The target was a phage head closure protein from Fusobacterium, possibly a single domain of it.

Target sequence: MNLISKMNNRIEIWRNARVDTDLGVTIEPKLLKKVWADVIPQQSGNVTNEAGNTISNTTKFRIKIRKTDIKADDFLLIAGLRYDIEYIIPDFNKNAYLDIAAVLKGE

Starting nanobody, numbered sequentially rather than by an antibody scheme: EVQLVESGGGLVQPGGSLRLSCVGSGRLSRYIFVGWYRQAPGQEPEFLARIFNNGDLDYADSVKGRFTISRDLAKSTVYLQMDYLKPEDTAVYYCNALDRRTGRVAWGQGTQVTVSS

The two are predicted to dock like this:
Amino acid sequence: MNLISKMNNRIEIWRNARVDTDLGVTIEPKLLKKVWADVIPQQSGNVTNEAGNTISNTTKFRIKIRKTDIKADDFLLIAGLRYDIEYIIPDFNKNAYLDIAAVLKGE
Amino acid sequence: EVQLVESGGGLVQPGGSLRLSCVGSGRLSRYIFVGWYRQAPGQEPEFLARIFNNGDLDYADSVKGRFTISRDLAKSTVYLQMDYLKPEDTAVYYCNALDRRTGRVAWGQGTQVTVSS
């Protein structure tokens, strides 16, 4: 088991974008940029399966990045896994960072 | 349903070479990218390389000059050529892909590469 959090993680910000083709407009994901991030698991949710067993689940993460163009409809790839953004904590001061609440997207 | 199958792993001596294959279901145009990660015991997964649908390549700095990603569109296969292998390259190697229609990431089951003197 590695440390629960890391100081330096390379993550990817992805945005669905319109792609114009000869046959019309489609929407597909595009890589916007790669940024350094602090990625912190927030909780090991305990869930009960249909058999009544309790299992631990770490699907929620707090992600800290330098202020950048990122929107709640964007998604992240971290170590090849997709994370969807729940919300971005607004910058109410001169802080150069954003805090992002993200959820690991399952199958 | 996206299915990816890796092959080509094995035992190799330091300085040797190995070529991994990743065969995807359907045509490769289905994916925004196909790429490779590796994970050694007790380590976080490490990005190695990927090839985008338009042919653009992305390599981790740690493997530039030693690893080469390529593809064969007719066989729906993506390759990772690994040269000058070191014991530190010992890991399970996984391919992954981003499905352009669903936005979901698919992973293969992995293939073991062991570099031992």

All structures and effects on binding described here were computed predictions, not measurements.

## Step 1: position 100

Swapping R to W at position 100, in CDR3, gave a large predicted loss in affinity relative to the starting nanobody, which remained the working design. R100 had formed a salt bridge with target E28. The variant could not be placed reliably on the target, so the cause was uncertain, but the bulky, rigid indole may have been hard to accommodate.

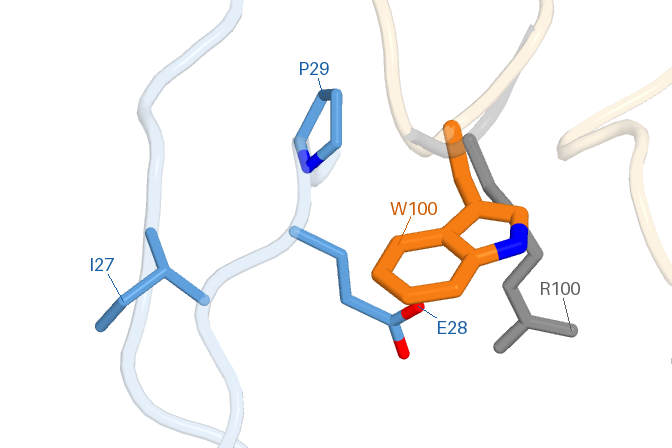
R to W at position 100 near target I27, E28 and P29, with the variant laid onto the earlier pose (old side chain gray, new one orange, target residues blue). Throughout, dashed lines are the polar contacts of just the one model drawn; the text follows the consensus of the predictions, so the two can differ.

## Step 2: position 58

With D to S at position 58, in CDR2, affinity was estimated to be far lower than that of the working design. D58 had paired with target K34 while lying near the like-charged target E12. The serine variant had no dependable pose. Losing the attraction to the lysine plausibly cost more than was saved by removing the repulsion.

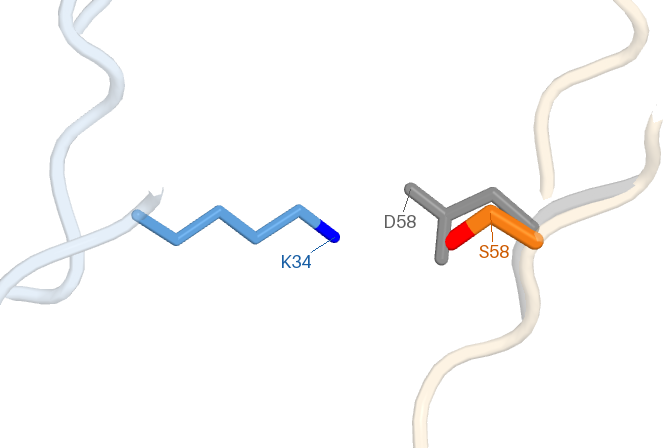
D to S at position 58 near target K34, with the variant laid onto the earlier pose.

## Step 3: position 98

The variant with L to V at position 98, in CDR3, was predicted to underperform the working design by a wide margin. L98 had rested against target W14 and P29, and the variant's placement was uncertain. Valine is shorter and branches closer to the backbone, so it may have failed to reach this nonpolar surface.

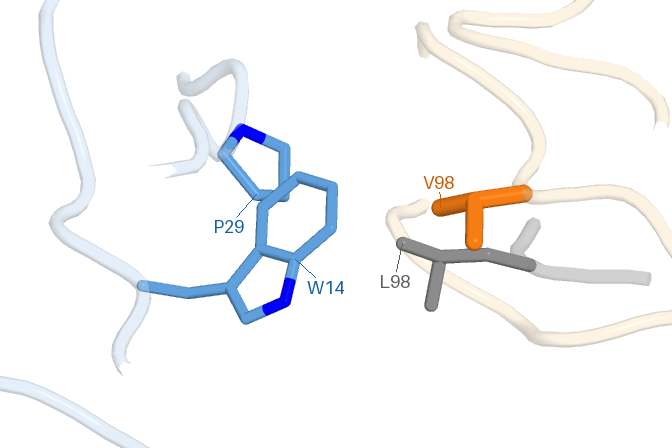
L to V at position 98, with target W14 and P29.

## Step 4: position 32

Swapping I to Y at position 32, in CDR1, was expected to tighten binding, and the variant became the working design. I32 had packed against target W14, E28 and P29, whereas Y32 kept only E28 and P29 in a shifted pose. Binder F52 now met target W14, and the backbones of binder W107 and G108 hydrogen-bonded to target E50 and N49, respectively.

Binder L98 drew away from target W14, binder W107 left target L81, and the like-charge approach of binder R104 to target K105 disappeared. Aromatic rings pack well against proline, but the benefit may equally have come from the wider rearrangement.

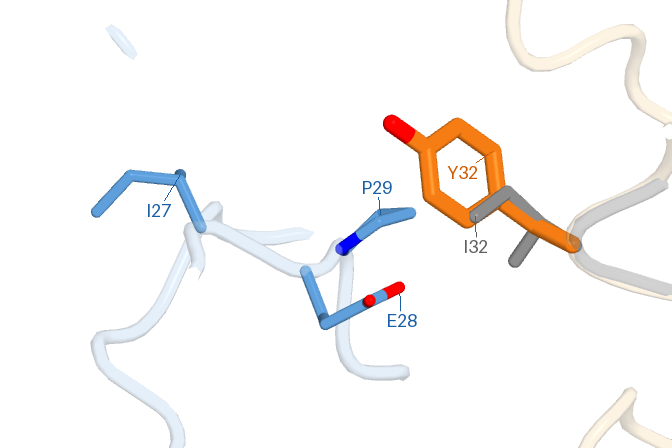
I to Y at position 32 near target I27, E28 and P29, with the old binder laid onto the new pose.

## Step 5: position 33

Swapping F to M at position 33, in CDR1, produced a large computed loss in affinity. F33 had packed against target W14 and L77, but methionine reached only W14. The pose moved, and although binder L98 regained target W14, binder F52 lost it and binder W107 lost its backbone bond to target E50. A flexible, unbranched chain may have supported this arrangement poorly.

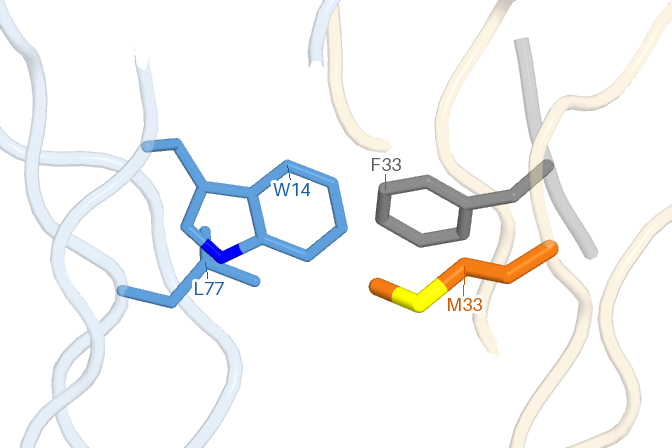
F to M at position 33, with target W14 and L77.

## Step 6: position 98

For L to Y at position 98, estimated affinity was lower than that of the working design. In the current pose L98 only grazed target P29 and F75. Tyrosine packed against both and hydrogen-bonded to target R82, but the backbone bond between binder W107 and target E50 was lost. The larger ring may have made its local contacts at the expense of the fit elsewhere.

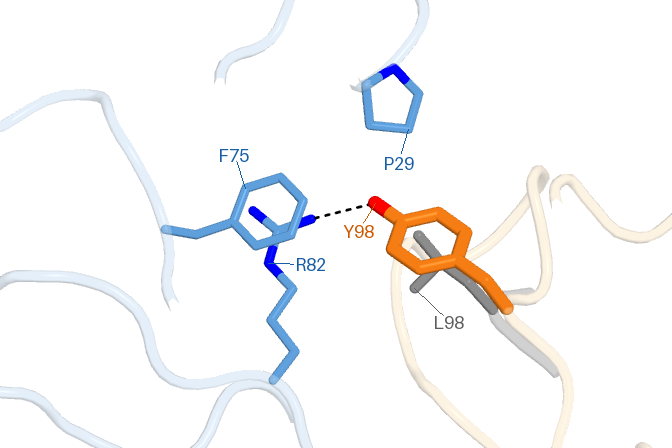
L to Y at position 98, with target P29, F75 and R82.

## Step 7: position 105

With V to E at position 105, in CDR3, modelled binding fell far short of the working design. V105 had lightly brushed target L77, G80, L81 and R82. Glutamate packed against L81 and hydrogen-bonded to the backbone of R82, without forming a salt bridge. Binder W107 gained target L81 and binder Q109 bonded to target N53, but the W107 backbone bond to target E50 disappeared. An unpaired charge beside leucines was probably costly.

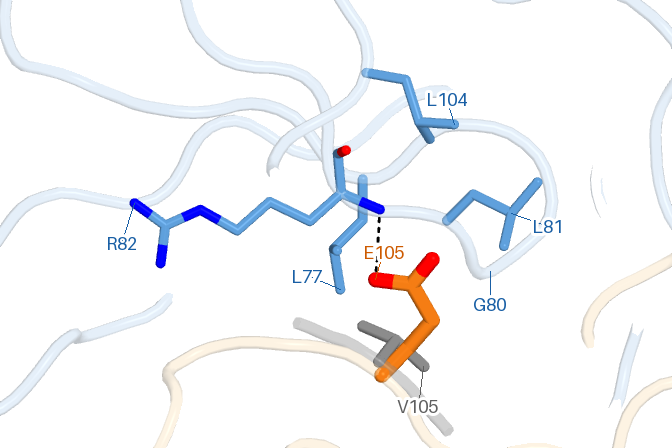
V to E at position 105, with target L77, G80, L81, R82 and L104.

## Step 8: position 104

Swapping R to K at position 104, in CDR3, was predicted to loosen binding. R104 had lain along target K105, G106 and E107, whereas lysine touched only K105. Because the charge was unchanged, arginine's longer reach and flat guanidinium group probably mattered for covering the end of the target chain.

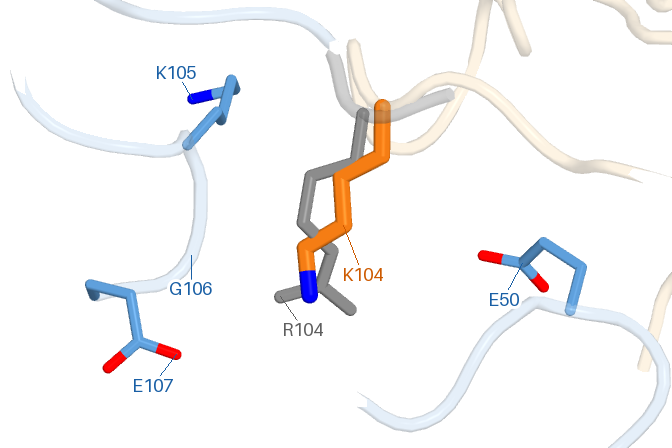
R to K at position 104, with target E50, K105, G106 and E107.

## Step 9: position 103

Swapping G to E at position 103, in CDR3, brought a predicted gain in affinity and was carried into the working design. G103 had reached target R82 only through a backbone hydrogen bond, while glutamate formed a salt bridge with it. Binder Q3 also packed against target E50, and binder V105 against target L81. Unlike the glutamate in step 7, this one found a complementary charge, which likely contributed to the gain.

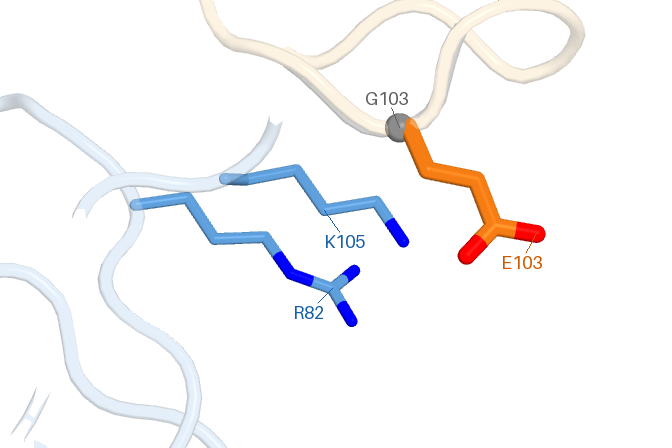
G to E at position 103, with target R82 and K105.

## Step 10: position 50

With R to Y at position 50, in CDR2, affinity was estimated to be far below that of the working design. R50 had formed a salt bridge with target E12 and packed against W14, despite the nearby positive charge of K34. Tyrosine touched E12 and W14 but offered E12 only a neutral hydrogen bond. The pose shifted, and binder Q3 and L4 lost their hold on target E50. The charge pair appeared to help position the nanobody.

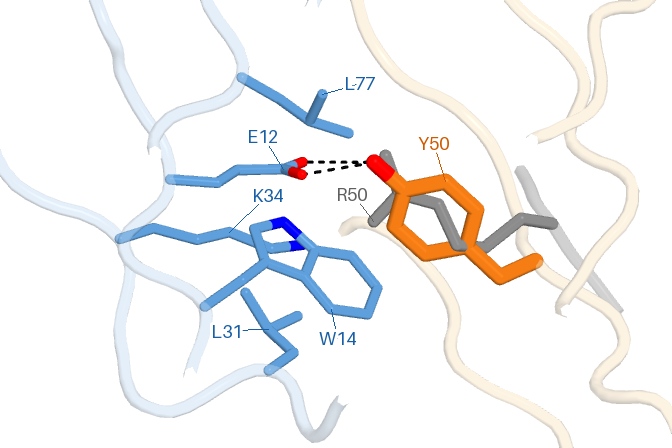
R to Y at position 50, with target E12, W14, L31, K34 and L77.

## Step 11: position 96

The variant with N to T at position 96, at the base of CDR3, was predicted to outperform the working design and replaced it. N96 had only skimmed target G80, and threonine made no consistent contact with the target. Binder F33 also lost its packing against target L77. The contacts did not explain the gain, although threonine's preference for strands might have steadied the base of the loop.

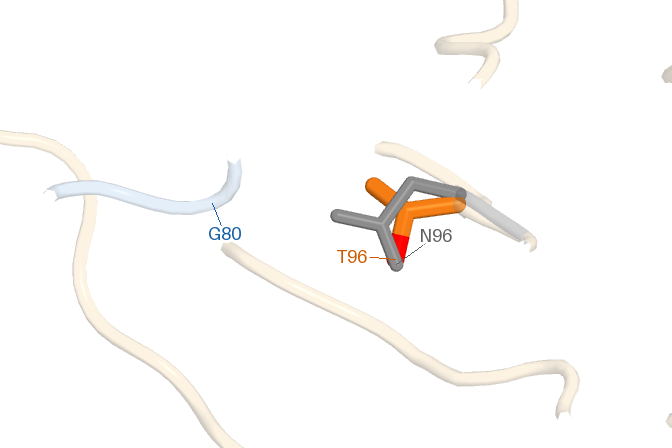
N to T at position 96, with target G80.

## Step 12: position 33

Swapping F to L at position 33 left expected binding indistinguishable from that of the working design, and was not retained. Both residues packed against target W14, so an aromatic ring seemed unnecessary here. Branched leucine may have filled the space better than methionine had in step 5, though that comparison was indirect because F33 had since lost target L77.

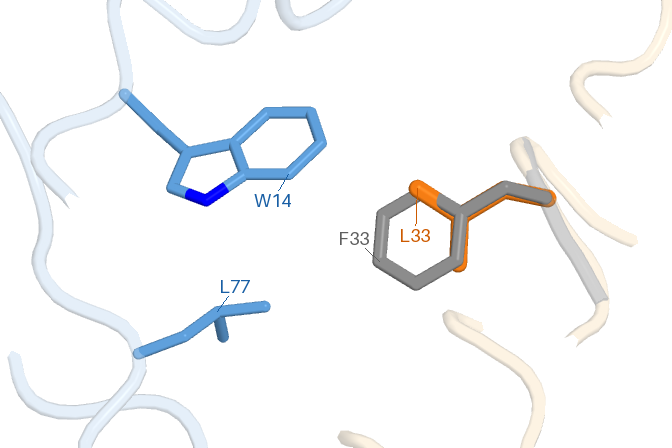
F to L at position 33, with target W14 and L77.

## Step 13: position 52

Swapping F to D at position 52, in CDR2, made essentially no change in computed affinity, and F52 was kept. Packing against target W14 gave way to a salt bridge with target K30. Binder E103 also paired with target K105, and binder R50 no longer lay close to target K34. These electrostatic changes may have offset the lost packing, or that packing may have contributed little.

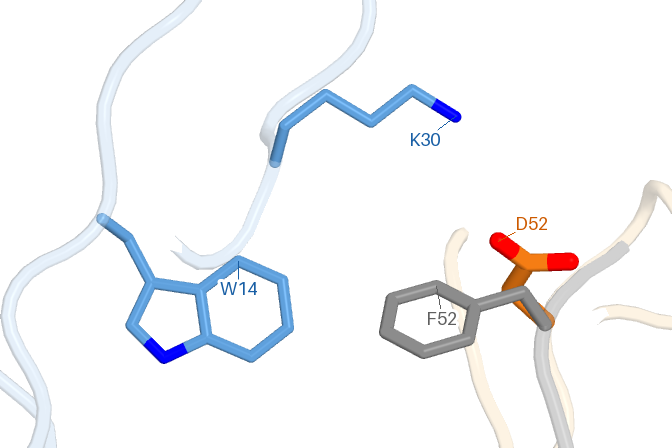
F to D at position 52, with target W14 and K30.

## Step 14: position 105

For V to I at position 105, estimated affinity was close to that of the working design, which kept valine. V105 packed against target L81, and isoleucine extended this to L77 and G80. Together with step 7, the result suggested that nonpolar character mattered more here than additional contact.

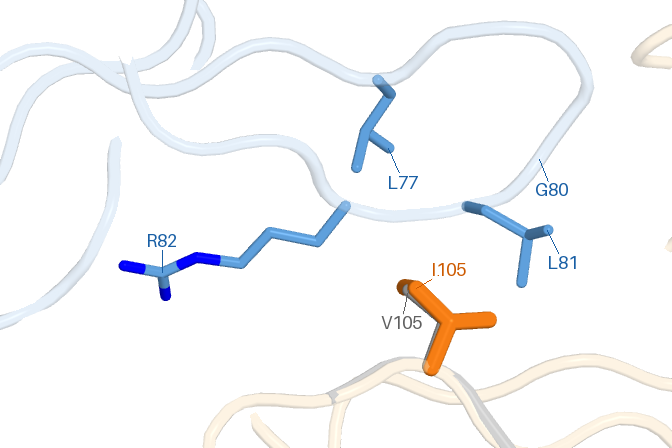
V to I at position 105, with target L77, G80, L81 and R82.

## Step 15: position 52

With F to L at position 52, modelled binding paralleled that of the working design, and the swap was set aside. Leucine lost the contact with target W14 and found no lasting substitute. Binder E103 again paired with target K105, while binder R104 stopped packing against target G106 and E107. As in step 13, the phenylalanine appeared dispensable.

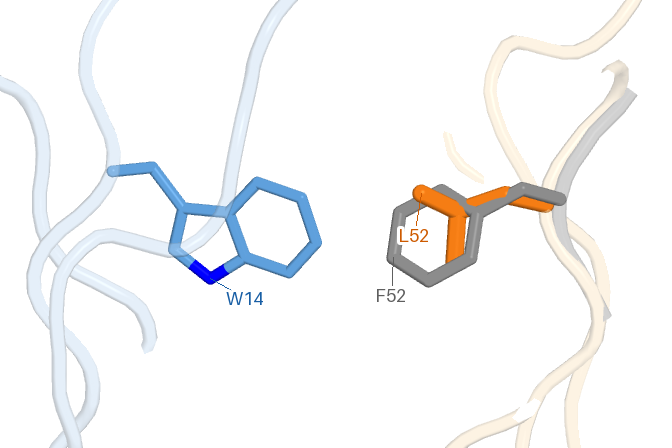
F to L at position 52, with target W14.

## Step 16: position 100

Swapping R to T at position 100 was predicted to leave binding about the same, and R100 was retained. The salt bridge with target E28 disappeared, and threonine made no persistent contact. That bridge therefore seemed to add little in this design. The result pointed to tryptophan's bulk as the problem in step 1, although the pose and other residues had changed since then.

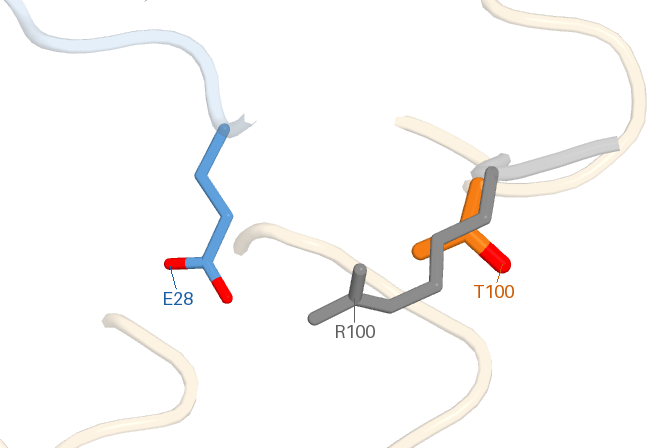
R to T at position 100, with target E28.

## Step 17: position 32

Swapping Y to L at position 32 gave a predicted loss in affinity, so tyrosine stayed. Y32 had covered target E28 and P29, but leucine touched only P29. Binder F33 regained target L77, and binder Y37 gained contacts with target A79 and G80. However, binder R50 left target W14, binder R104 left target G106, and binder E103 lost its bridge to target R82. As in step 4, the ring seemed to influence how the whole nanobody sat.

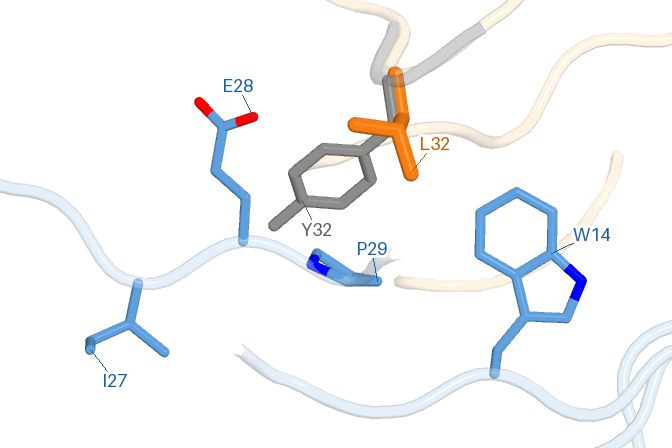
Y to L at position 32, with target W14, I27, E28 and P29.

## Final design and target preferences

The best design combined I to Y at position 32, G to E at position 103 and N to T at position 96. It was predicted to bind far better than the starting nanobody, with a confidently modelled interface.

Final sequence: EVQLVESGGGLVQPGGSLRLSCVGSGRLSRYYFVGWYRQAPGQEPEFLARIFNNGDLDYADSVKGRFTISRDLAKSTVYLQMDYLKPEDTAVYYCTALDRRTERVAWGQGTQVTVSS

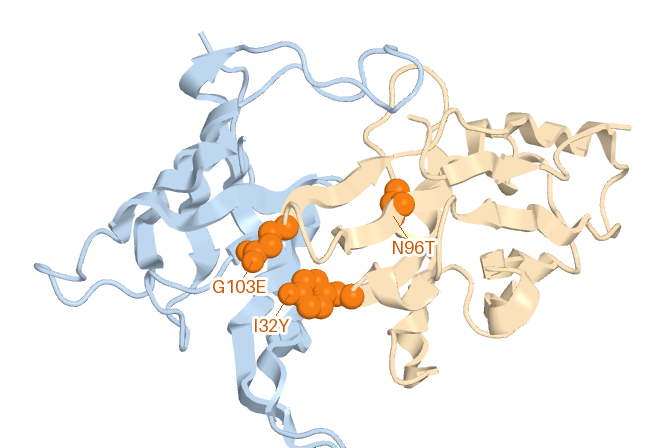
The final complex, with the target in pale blue, the binder in pale orange and the side chains that differ from the start as orange spheres.

The predictions favored complementary charges at binder R50, D58 and E103, facing target E12, K34 and R82, respectively. They also favored tyrosine at binder position 32 against target E28 and P29, arginine at 104 along target K105 to E107, and threonine at 96, for reasons the contacts left open. Among nonpolar binder positions, 33 accepted phenylalanine or leucine against target W14, 98 did best with leucine near target F75, and 105 accepted valine or isoleucine against target L81.

Binder framework residues Q3, L4, W107 and G108 held the target loop at N49 and E50, largely through backbone bonds, and several disfavored swaps disturbed this region. Binder position 52 was permissive, and 100 tolerated a small polar residue.

The predictions argued against neutral replacements at binder positions 50 and 58, aliphatic residues at 32, methionine at 33, valine or tyrosine at 98, tryptophan at 100, lysine at 104 and glutamate at 105. Extra local contacts were not enough to improve predicted binding, particularly when they came at the expense of contacts elsewhere.